# Mutating a minibinder against bacteriohemerythrin

The target is bacteriohemerythrin from a Gammaproteobacteria bacterium.

Target sequence: MNTFDIQWSEEYATGVDIIDEQHKVLFEYFIEVESVVEDGNVDDIRDIVKKLLDYAVWHNEFEEGLMSEAGYPMTIPHGKIHEAFKQRALDYERKIENEANPVKLAREIRTDIALWLINHIKREDKHYVKDVLAYLKKSQRKSGKLFGLFG

Starting binder sequence: MSKKSSELIKEVMRGMPEYMIARRRAQREGPHNGPDDDPPPIMDESDKDEFARIIVEMYQELKEAAKKEQ

Backbone model:
Amino acid sequence: MNTFDIQWSEEYATGVDIIDEQHKVLFEYFIEVESVVEDGNVDDIRDIVKKLLDYAVWHNEFEEGLMSEAGYPMTIPHGKIHEAFKQRALDYERKIENEANPVKLAREIRTDIALWLINHIKREDKHYVKDVLAYLKKSQRKSGKLFGLFG
Amino acid sequence: MSKKSSELIKEVMRGMPEYMIARRRAQREGPHNGPDDDPPPIMDESDKDEFARIIVEMYQELKEAAKKEQ
């Protein structure tokens, strides 16, 4: 019985492509944390954990902007959940920086963040999907800008 | 080809926090003296809205470019 195999599953898909891509990046980070922890390099462990936490906070703030642009009525209550998570993530960043032997803490952070994300998707993220998809469809029609992917 | 385009989009999405910091740094006037001068990734409510619009536009352009690379 190993609940530590944290992997992307299609059951976590919201159906909003840009959000699902970012969630997949977070699942890649969960895998990378375990890989880096196995190598035992303290500085690399601190670095990958900080990158995971920064990406998670960034992702949540992107969701808030997207919900706001879409006119999702529950943006503010959803953002309060994200604020509580942000404070926890900032605490973890401080703790991992100050931890002389970060292996156990890094695994704790990985598991905690992964379980939070899975639960948050199931409980909260599905509620904004209709509003966000409508916004994205409208935004796509207006877009005429070229990002310039060519070198 | 579509597999390579999917990997590029994923790589861009993963690097987005650093890209947004760099973009905001480039938008500031005058010399920048290191990390203490860097804008935060997210500053306030209006930054989140602009942040979301920029990322959505870039994502949509990446997907459009991937379609043209058939």

All structures and binding changes described here come from a computational model that evaluates predicted interfaces, and none is measured.

## 1. D49R

Is D49R, in the binder's second helix, likely to hurt the interaction with the target?

Result: No, it is predicted to help. Binder D49 hydrogen-bonds to target S68 but puts a negative charge beside target E69. Arginine touches both residues and forms a salt bridge with E69, so the gain probably comes from turning repulsion into attraction. This mutant becomes the baseline, the design on which further mutations are made.

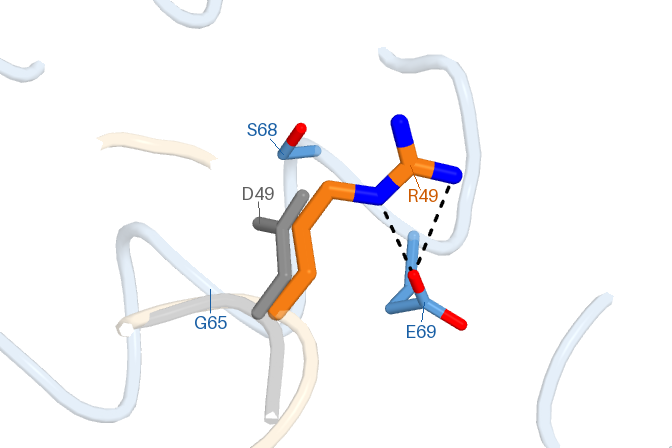
D49R is shown with the old side chain in gray, the new one in orange, and target G65, S68 and E69 in blue. Throughout, dashed lines are the polar contacts of just the one model drawn; the text goes by what most predictions agree on, which may be fewer bonds.

## 2. A52V

Does binding survive A52V, in the second helix, intact?

Result: No, predicted binding weakens. Valine meets the same target residues as alanine (F62, G65 and L66), but binder R49 loses touch with target S68, and binder V56 with target F62. The branched side chain may prop the helix away from a closely fitting surface. Alanine stays.

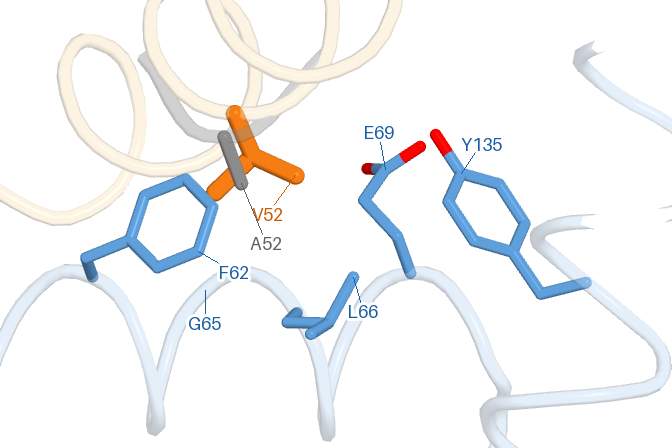
A52V is shown with target F62, G65 and L66.

## 3. K48M

Does the design bind worse than the baseline after K48M, in the second helix?

Result: Yes, it is predicted to bind far worse. Binder K48 forms a salt bridge with target E64. Methionine rests against target E61 and E64 but has no charge to offer these acids, which likely explains the loss. Lysine stays.

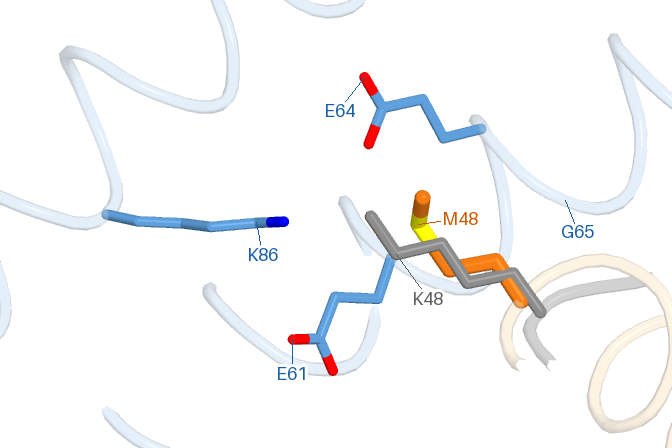
K48M is shown with target E61, E64 and G65.

## 4. M13W, R25I, L62F and A65R

What happens to affinity when M13W and R25I enter the first helix, and L62F and A65R the second?

Result: Predicted affinity falls sharply, and the model cannot place the binder reliably. Of the original residues, only M13 has steady target contacts, lying against I18 and Q22 and hydrogen-bonding through its backbone to Y55. Tryptophan may be too large there, though the other mutations could share the blame. None is kept.

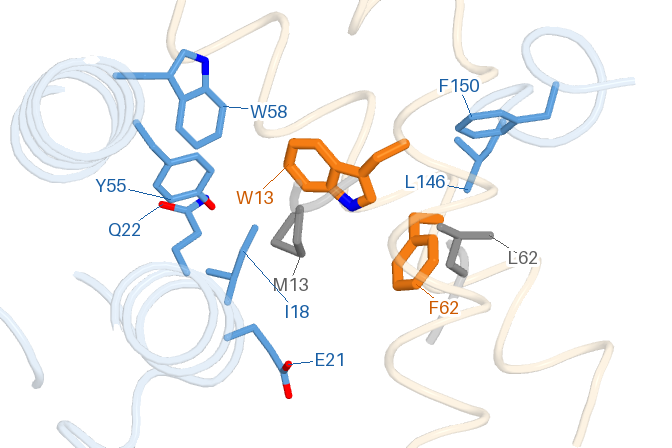
M13W and L62F are overlaid on the baseline's pose, with target I18, Q22, Y55, W58, L146 and F150.

## 5. Y59V

Would Y59V, in the second helix, tighten or loosen the grip on the target?

Result: It is predicted to loosen it. The ring of binder Y59 spans target D17, I18 and E21, whereas valine reaches only I18. Binder V56 also loses contact with target F62. Valine seems too short to cover this patch, and tyrosine stays.

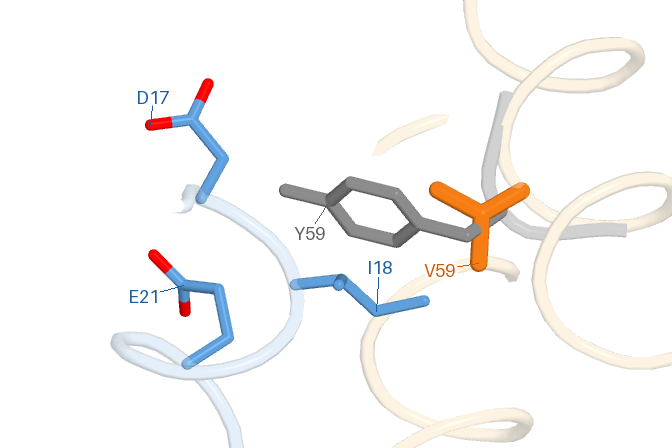
Y59V is shown with target D17, I18 and E21.

## 6. K48H

Can K48H be regarded as beneficial for engaging the target?

Result: No, the model finds it strongly detrimental. Histidine touches target E61 but gives up lysine's salt bridge to target E64. It is shorter than lysine and mostly uncharged at neutral pH. Together with K48M, this suggests that the position needs a positive charge within reach of that acid. The baseline stands.

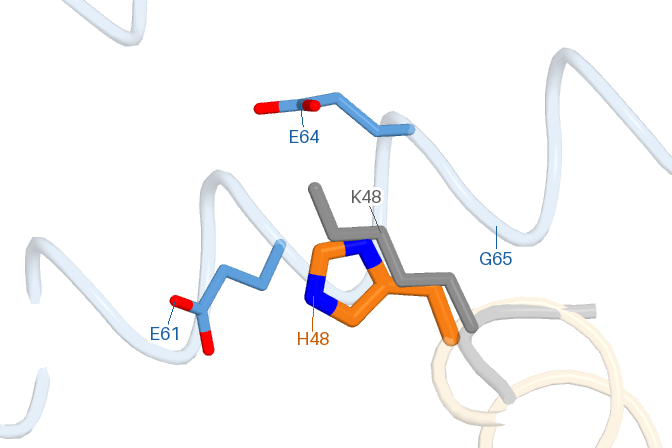
K48H is shown with target E61, E64 and G65.

## 7. R49Y

Is R49Y likely to hurt the interaction?

Result: Yes, it is predicted to hurt badly. Tyrosine still touches target S68 and E69, and even hydrogen-bonds to S68, but arginine's salt bridge is gone. Farther away, binder M13 loses its backbone hydrogen bond to target Y55. A neutral polar group appears to be a poor substitute for a positive charge here, so arginine stays.

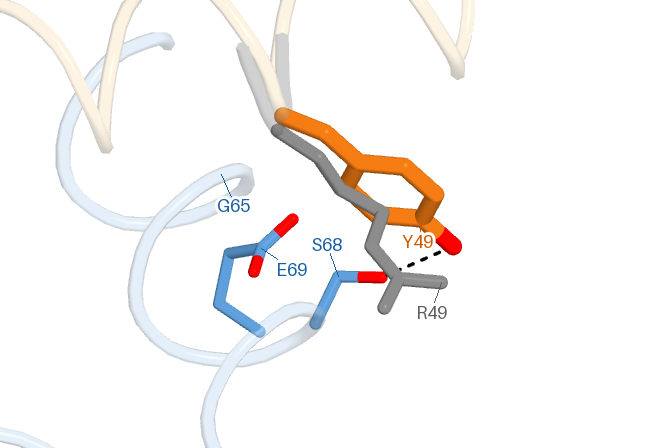
R49Y is shown with target G65, S68 and E69.

## 8. M13F, R14I, M16R and I21Y

Does binding come through M13F, R14I, M16R and I21Y, all in the first helix, intact?

Result: No, predicted binding weakens greatly, and the binder shifts. Binder R14 forms salt bridges with target E28 and E32, while isoleucine only grazes target Y55 and W58. Binder F13 meets target E21 in place of I18 and Q22, and binder R16 and Y21 make little or no contact. The lost bridges are a plausible cause, but no mutation is isolated. The set is dropped.

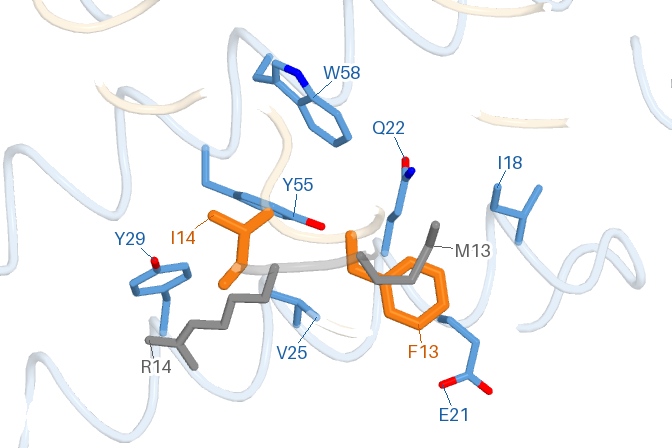
R14I and M13F are shown with target I18, E21, Q22, Y29, Y55 and W58.

## 9. Y59K

Is the design a worse binder than the baseline after Y59K?

Result: Yes, it is predicted to be much worse, with no dependable bound arrangement. Lysine might seem a good match for target D17 and E21, but it removes the ring that covers them and target I18. As with Y59V, losing that broad surface may be what matters, although there are no new contacts to confirm it. Tyrosine stays.

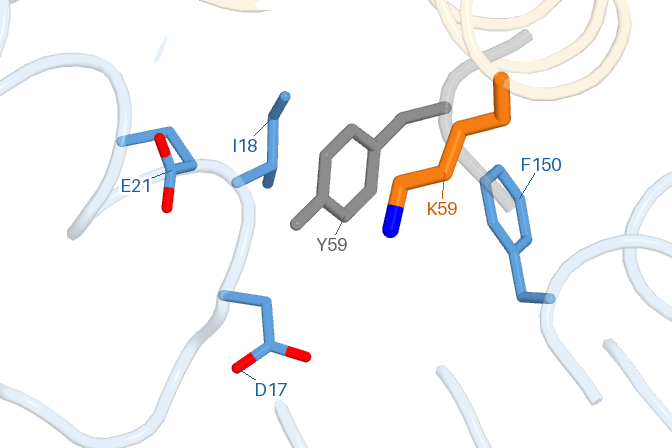
Y59K is shown with target D17, I18 and E21.

## 10. K10R, M13F, M20L and I55T

What happens to affinity with K10R, M13F and M20L in the first helix and I55T in the second?

Result: Predicted affinity rises. Binder R10 keeps lysine's salt bridge to target E28 and adds another to target E21, despite approaching the positive target K24. Binder F13 retains methionine's packing against target I18 and Q22 and extends to E21 and W58, though the backbone hydrogen bond to target Y55 goes. Binder L20 settles against target W58, which M20 only brushes, and binder T55 touches target F62 as isoleucine does.

Better charge pairing and fuller packing may both contribute, but the credit cannot be divided. M13F also appears in mutant 8, so a mutation can belong to either a better or a worse design. All four mutations join the baseline.

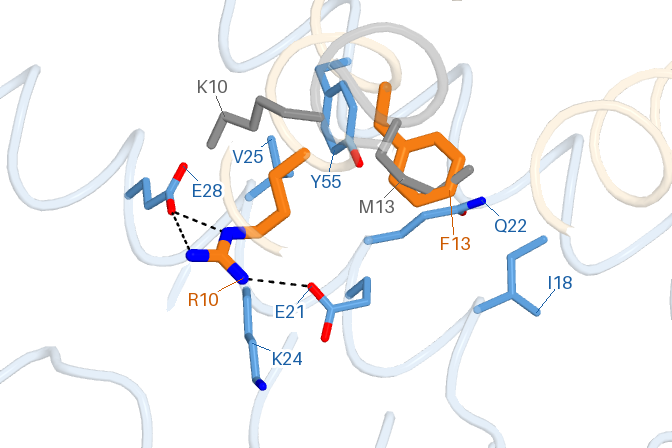
M13F and K10R are shown with target I18, E21, Q22, K24, V25 and E28.

## 11. F13I, A52I, V56Y and K63R

Would F13I, with A52I, V56Y and K63R in the second helix, tighten or loosen the grip?

Result: They loosen the modelled grip considerably. Binder I13 loses phenylalanine's contact with target I18, while binder Y56 trades target F62 for I18 and a hydrogen bond to Q140. Binder R63 preserves the salt bridge to target D17. Binder I52 adds bulk against target F62 and G65, and crowding there would echo A52V, though it remains only one possible cause. The baseline stands.

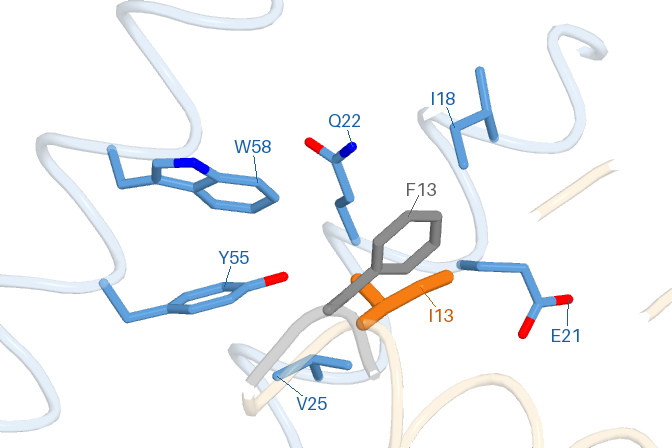
F13I is shown with target I18, E21, Q22 and W58.

## 12. F13D, R14D, A52W and V56H

Can F13D, R14D, A52W and V56H together be counted as beneficial?

Result: No, they are predicted to be highly detrimental, and no convincing complex emerges. Aspartate replaces both the ring lying against target I18 and W58 and the arginine paired with target E28 and E32. Tryptophan and histidine add bulk beside target F62. Lost packing, repulsion and crowding are all plausible, and none of the mutations is kept.

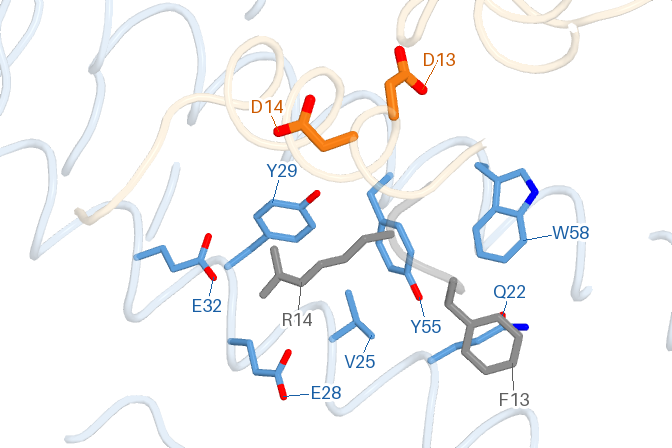
F13D and R14D are overlaid on the baseline's pose, with target Q22, E28, Y29, E32 and W58.

## 13. R10M, R14K, A52Q and V56I

Are R10M, R14K, A52Q and V56I likely to harm the interaction?

Result: Yes, the expected harm is large. Binder M10 cannot form arginine's salt bridges to target E21 and E28, and binder K14 pairs with target E32 but not E28. Binder Q52 gains a hydrogen bond to the backbone of target L66, while binder I56 loses target L136. The bridge from binder K48 to target E64 also breaks. Lost charge pairing probably outweighs the new contacts, and the set is dropped.

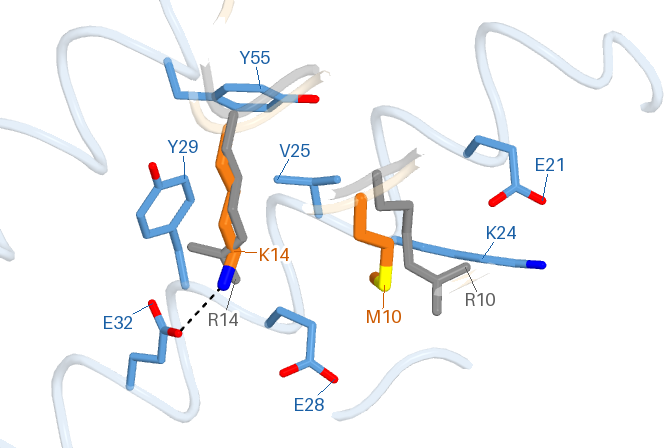
R10M and R14K are shown with target E21, K24, V25, E28, Y29 and E32.

## 14. I21Y

Does binding survive I21Y, in the first helix, intact?

Result: Yes, predicted binding is about the same. Binder I21 has no stable target contact in this baseline. Tyrosine lies against target W58 and hydrogen-bonds to its backbone and to target E61. These added contacts do not explain the unchanged outcome, although interface hydrogen bonds often just replace bonds to water. Isoleucine stays.

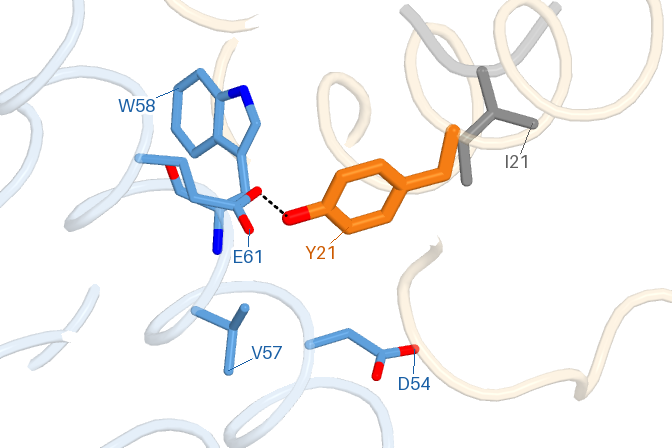
I21Y is shown with target D54, V57, W58 and E61.

## 15. F13Y, R14E, K48V and E61F

Does the binder fare worse than the baseline when it carries F13Y, R14E, K48V and E61F?

Result: Yes, its predicted binding is far worse, and its placement becomes uncertain. R14E points an acid toward target E28 and E32, and K48V removes the partner of target E64. These charge changes are reasonable suspects, but they cannot be separated from the hydroxyl added at binder position 13 or the replacement of binder E61, which touches target F147. The baseline stands.

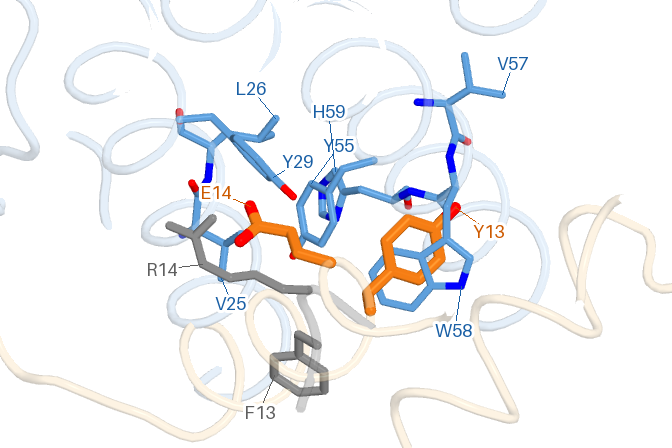
F13Y and R14E are overlaid on the baseline's pose, with target V25, Y29, Y55 and W58.

## 16. R10D, F13Q, K48R and Y59D

What happens to affinity when R10D, F13Q, K48R and Y59D are introduced?

Result: Computed affinity falls steeply, leaving no trustworthy pose. In the baseline, binder R10 pairs with target E21 and E28, and binder Y59 hydrogen-bonds to target D17, so aspartates at these positions would probably be repelled. F13Q also removes an aromatic surface. K48R preserves the charge, but its own effect is hidden among the others. None is kept.

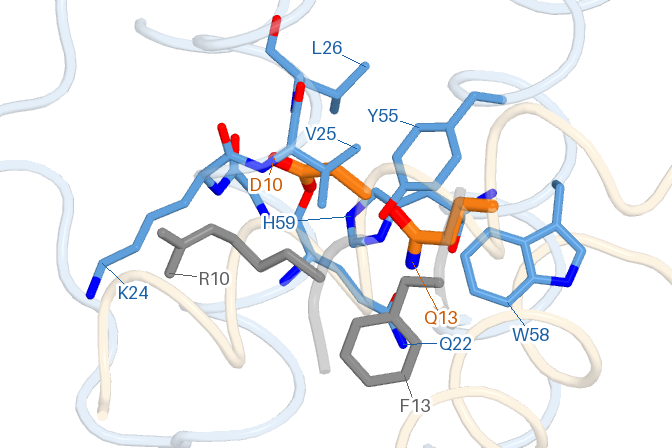
F13Q and R10D are overlaid on the baseline's pose, with target Q22, K24, V25, Y55 and W58.

## 17. R14F

Would R14F tighten or loosen the hold on the target?

Result: It is predicted to loosen it greatly. Phenylalanine keeps contact with target Y29 and reaches Y55, but forfeits the salt bridges to target E28 and E32. The binder shifts, and its R10 separates from target E21. This lone mutation suggests that arginine's charge helps position the first helix in a way aromatic packing cannot. Arginine stays.

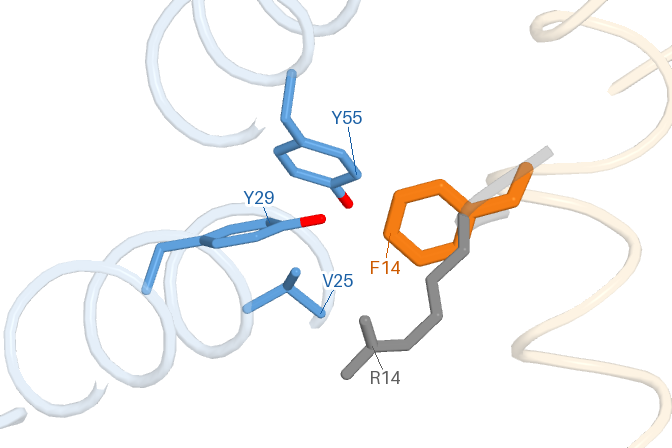
R14F is shown with the baseline overlaid on the mutant's pose, beside target V25, Y29 and Y55.

## 18. R10E, R14L, K48F and E57K

Can R10E, R14L, K48F and E57K be regarded as beneficial for engaging the target?

Result: No, they are severely detrimental in the model, which finds no reliable way to seat the binder. The first three remove positive partners of target E21, E28, E32 and E64, a likely cause given the single mutants at binder positions 14 and 48. Binder E57, in the second helix, has no consistent target contact to lose. The set is dropped.

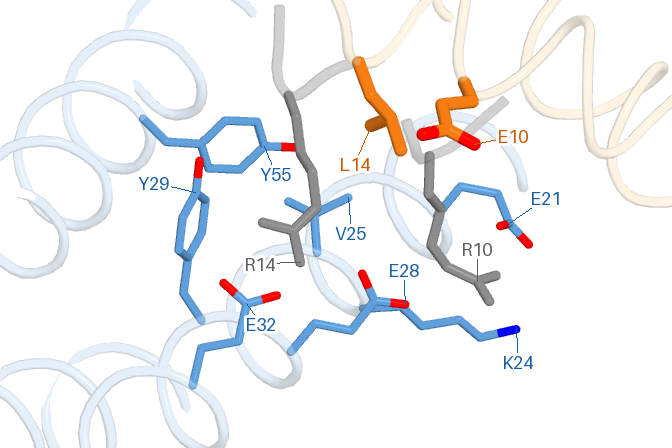
R14L and R10E are overlaid on the baseline's pose, with target E21, K24, E28, Y29 and E32.

## The final design and what the target wants

The best design is mutant 10, which carries K10R, M13F, M20L, D49R and I55T. It is predicted to bind far better than the starting design, with a confidently modelled interface.

Final binder sequence: MSKKSSELIREVFRGMPEYLIARRRAQREGPHNGPDDDPPPIMDESDKREFARITVEMYQELKEAAKKEQ

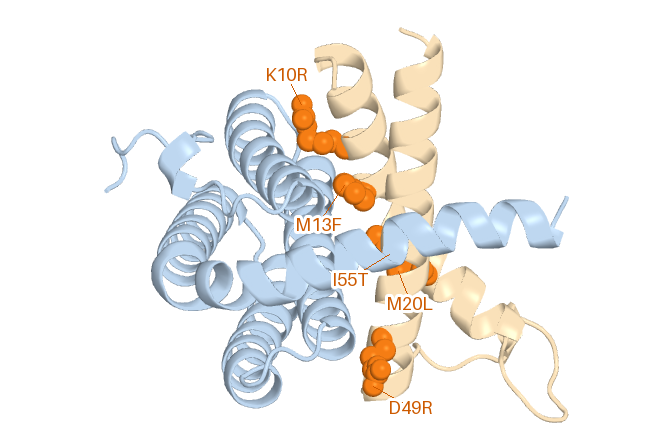
The whole final complex shows the target in pale blue and the binder in pale orange, with side chains that differ from the start as orange spheres.

The predictions favor long, positively charged side chains facing the target's acids. Single mutants support this at binder R14 (facing target E28 and E32), K48 (target E64) and R49 (target E69). Binder R10, R53 and K63 also form salt bridges, though their individual contributions are untested.

Between these charges, the predictions favor close packing. Binder position 59 does best with tyrosine across target D17 and I18, and position 52 with a small alanine against target F62 and G65. Binder F13, M16, P17 and L20 gather around target W58, while binder T55 and V56 meet target F62. The support for F13, L20 and T55 comes only as a group with R10.

The predictions argue against neutral replacements at binder positions 14, 48 and 49, extra bulk at 52, and valine or lysine at 59. Acids at binder positions 10 and 14 also look unfavorable, though they appear only in combinations. Added contacts, such as those of tyrosine at binder position 21, need not improve predicted binding, so the modelled preference is to preserve the charge pairs and the close fit first.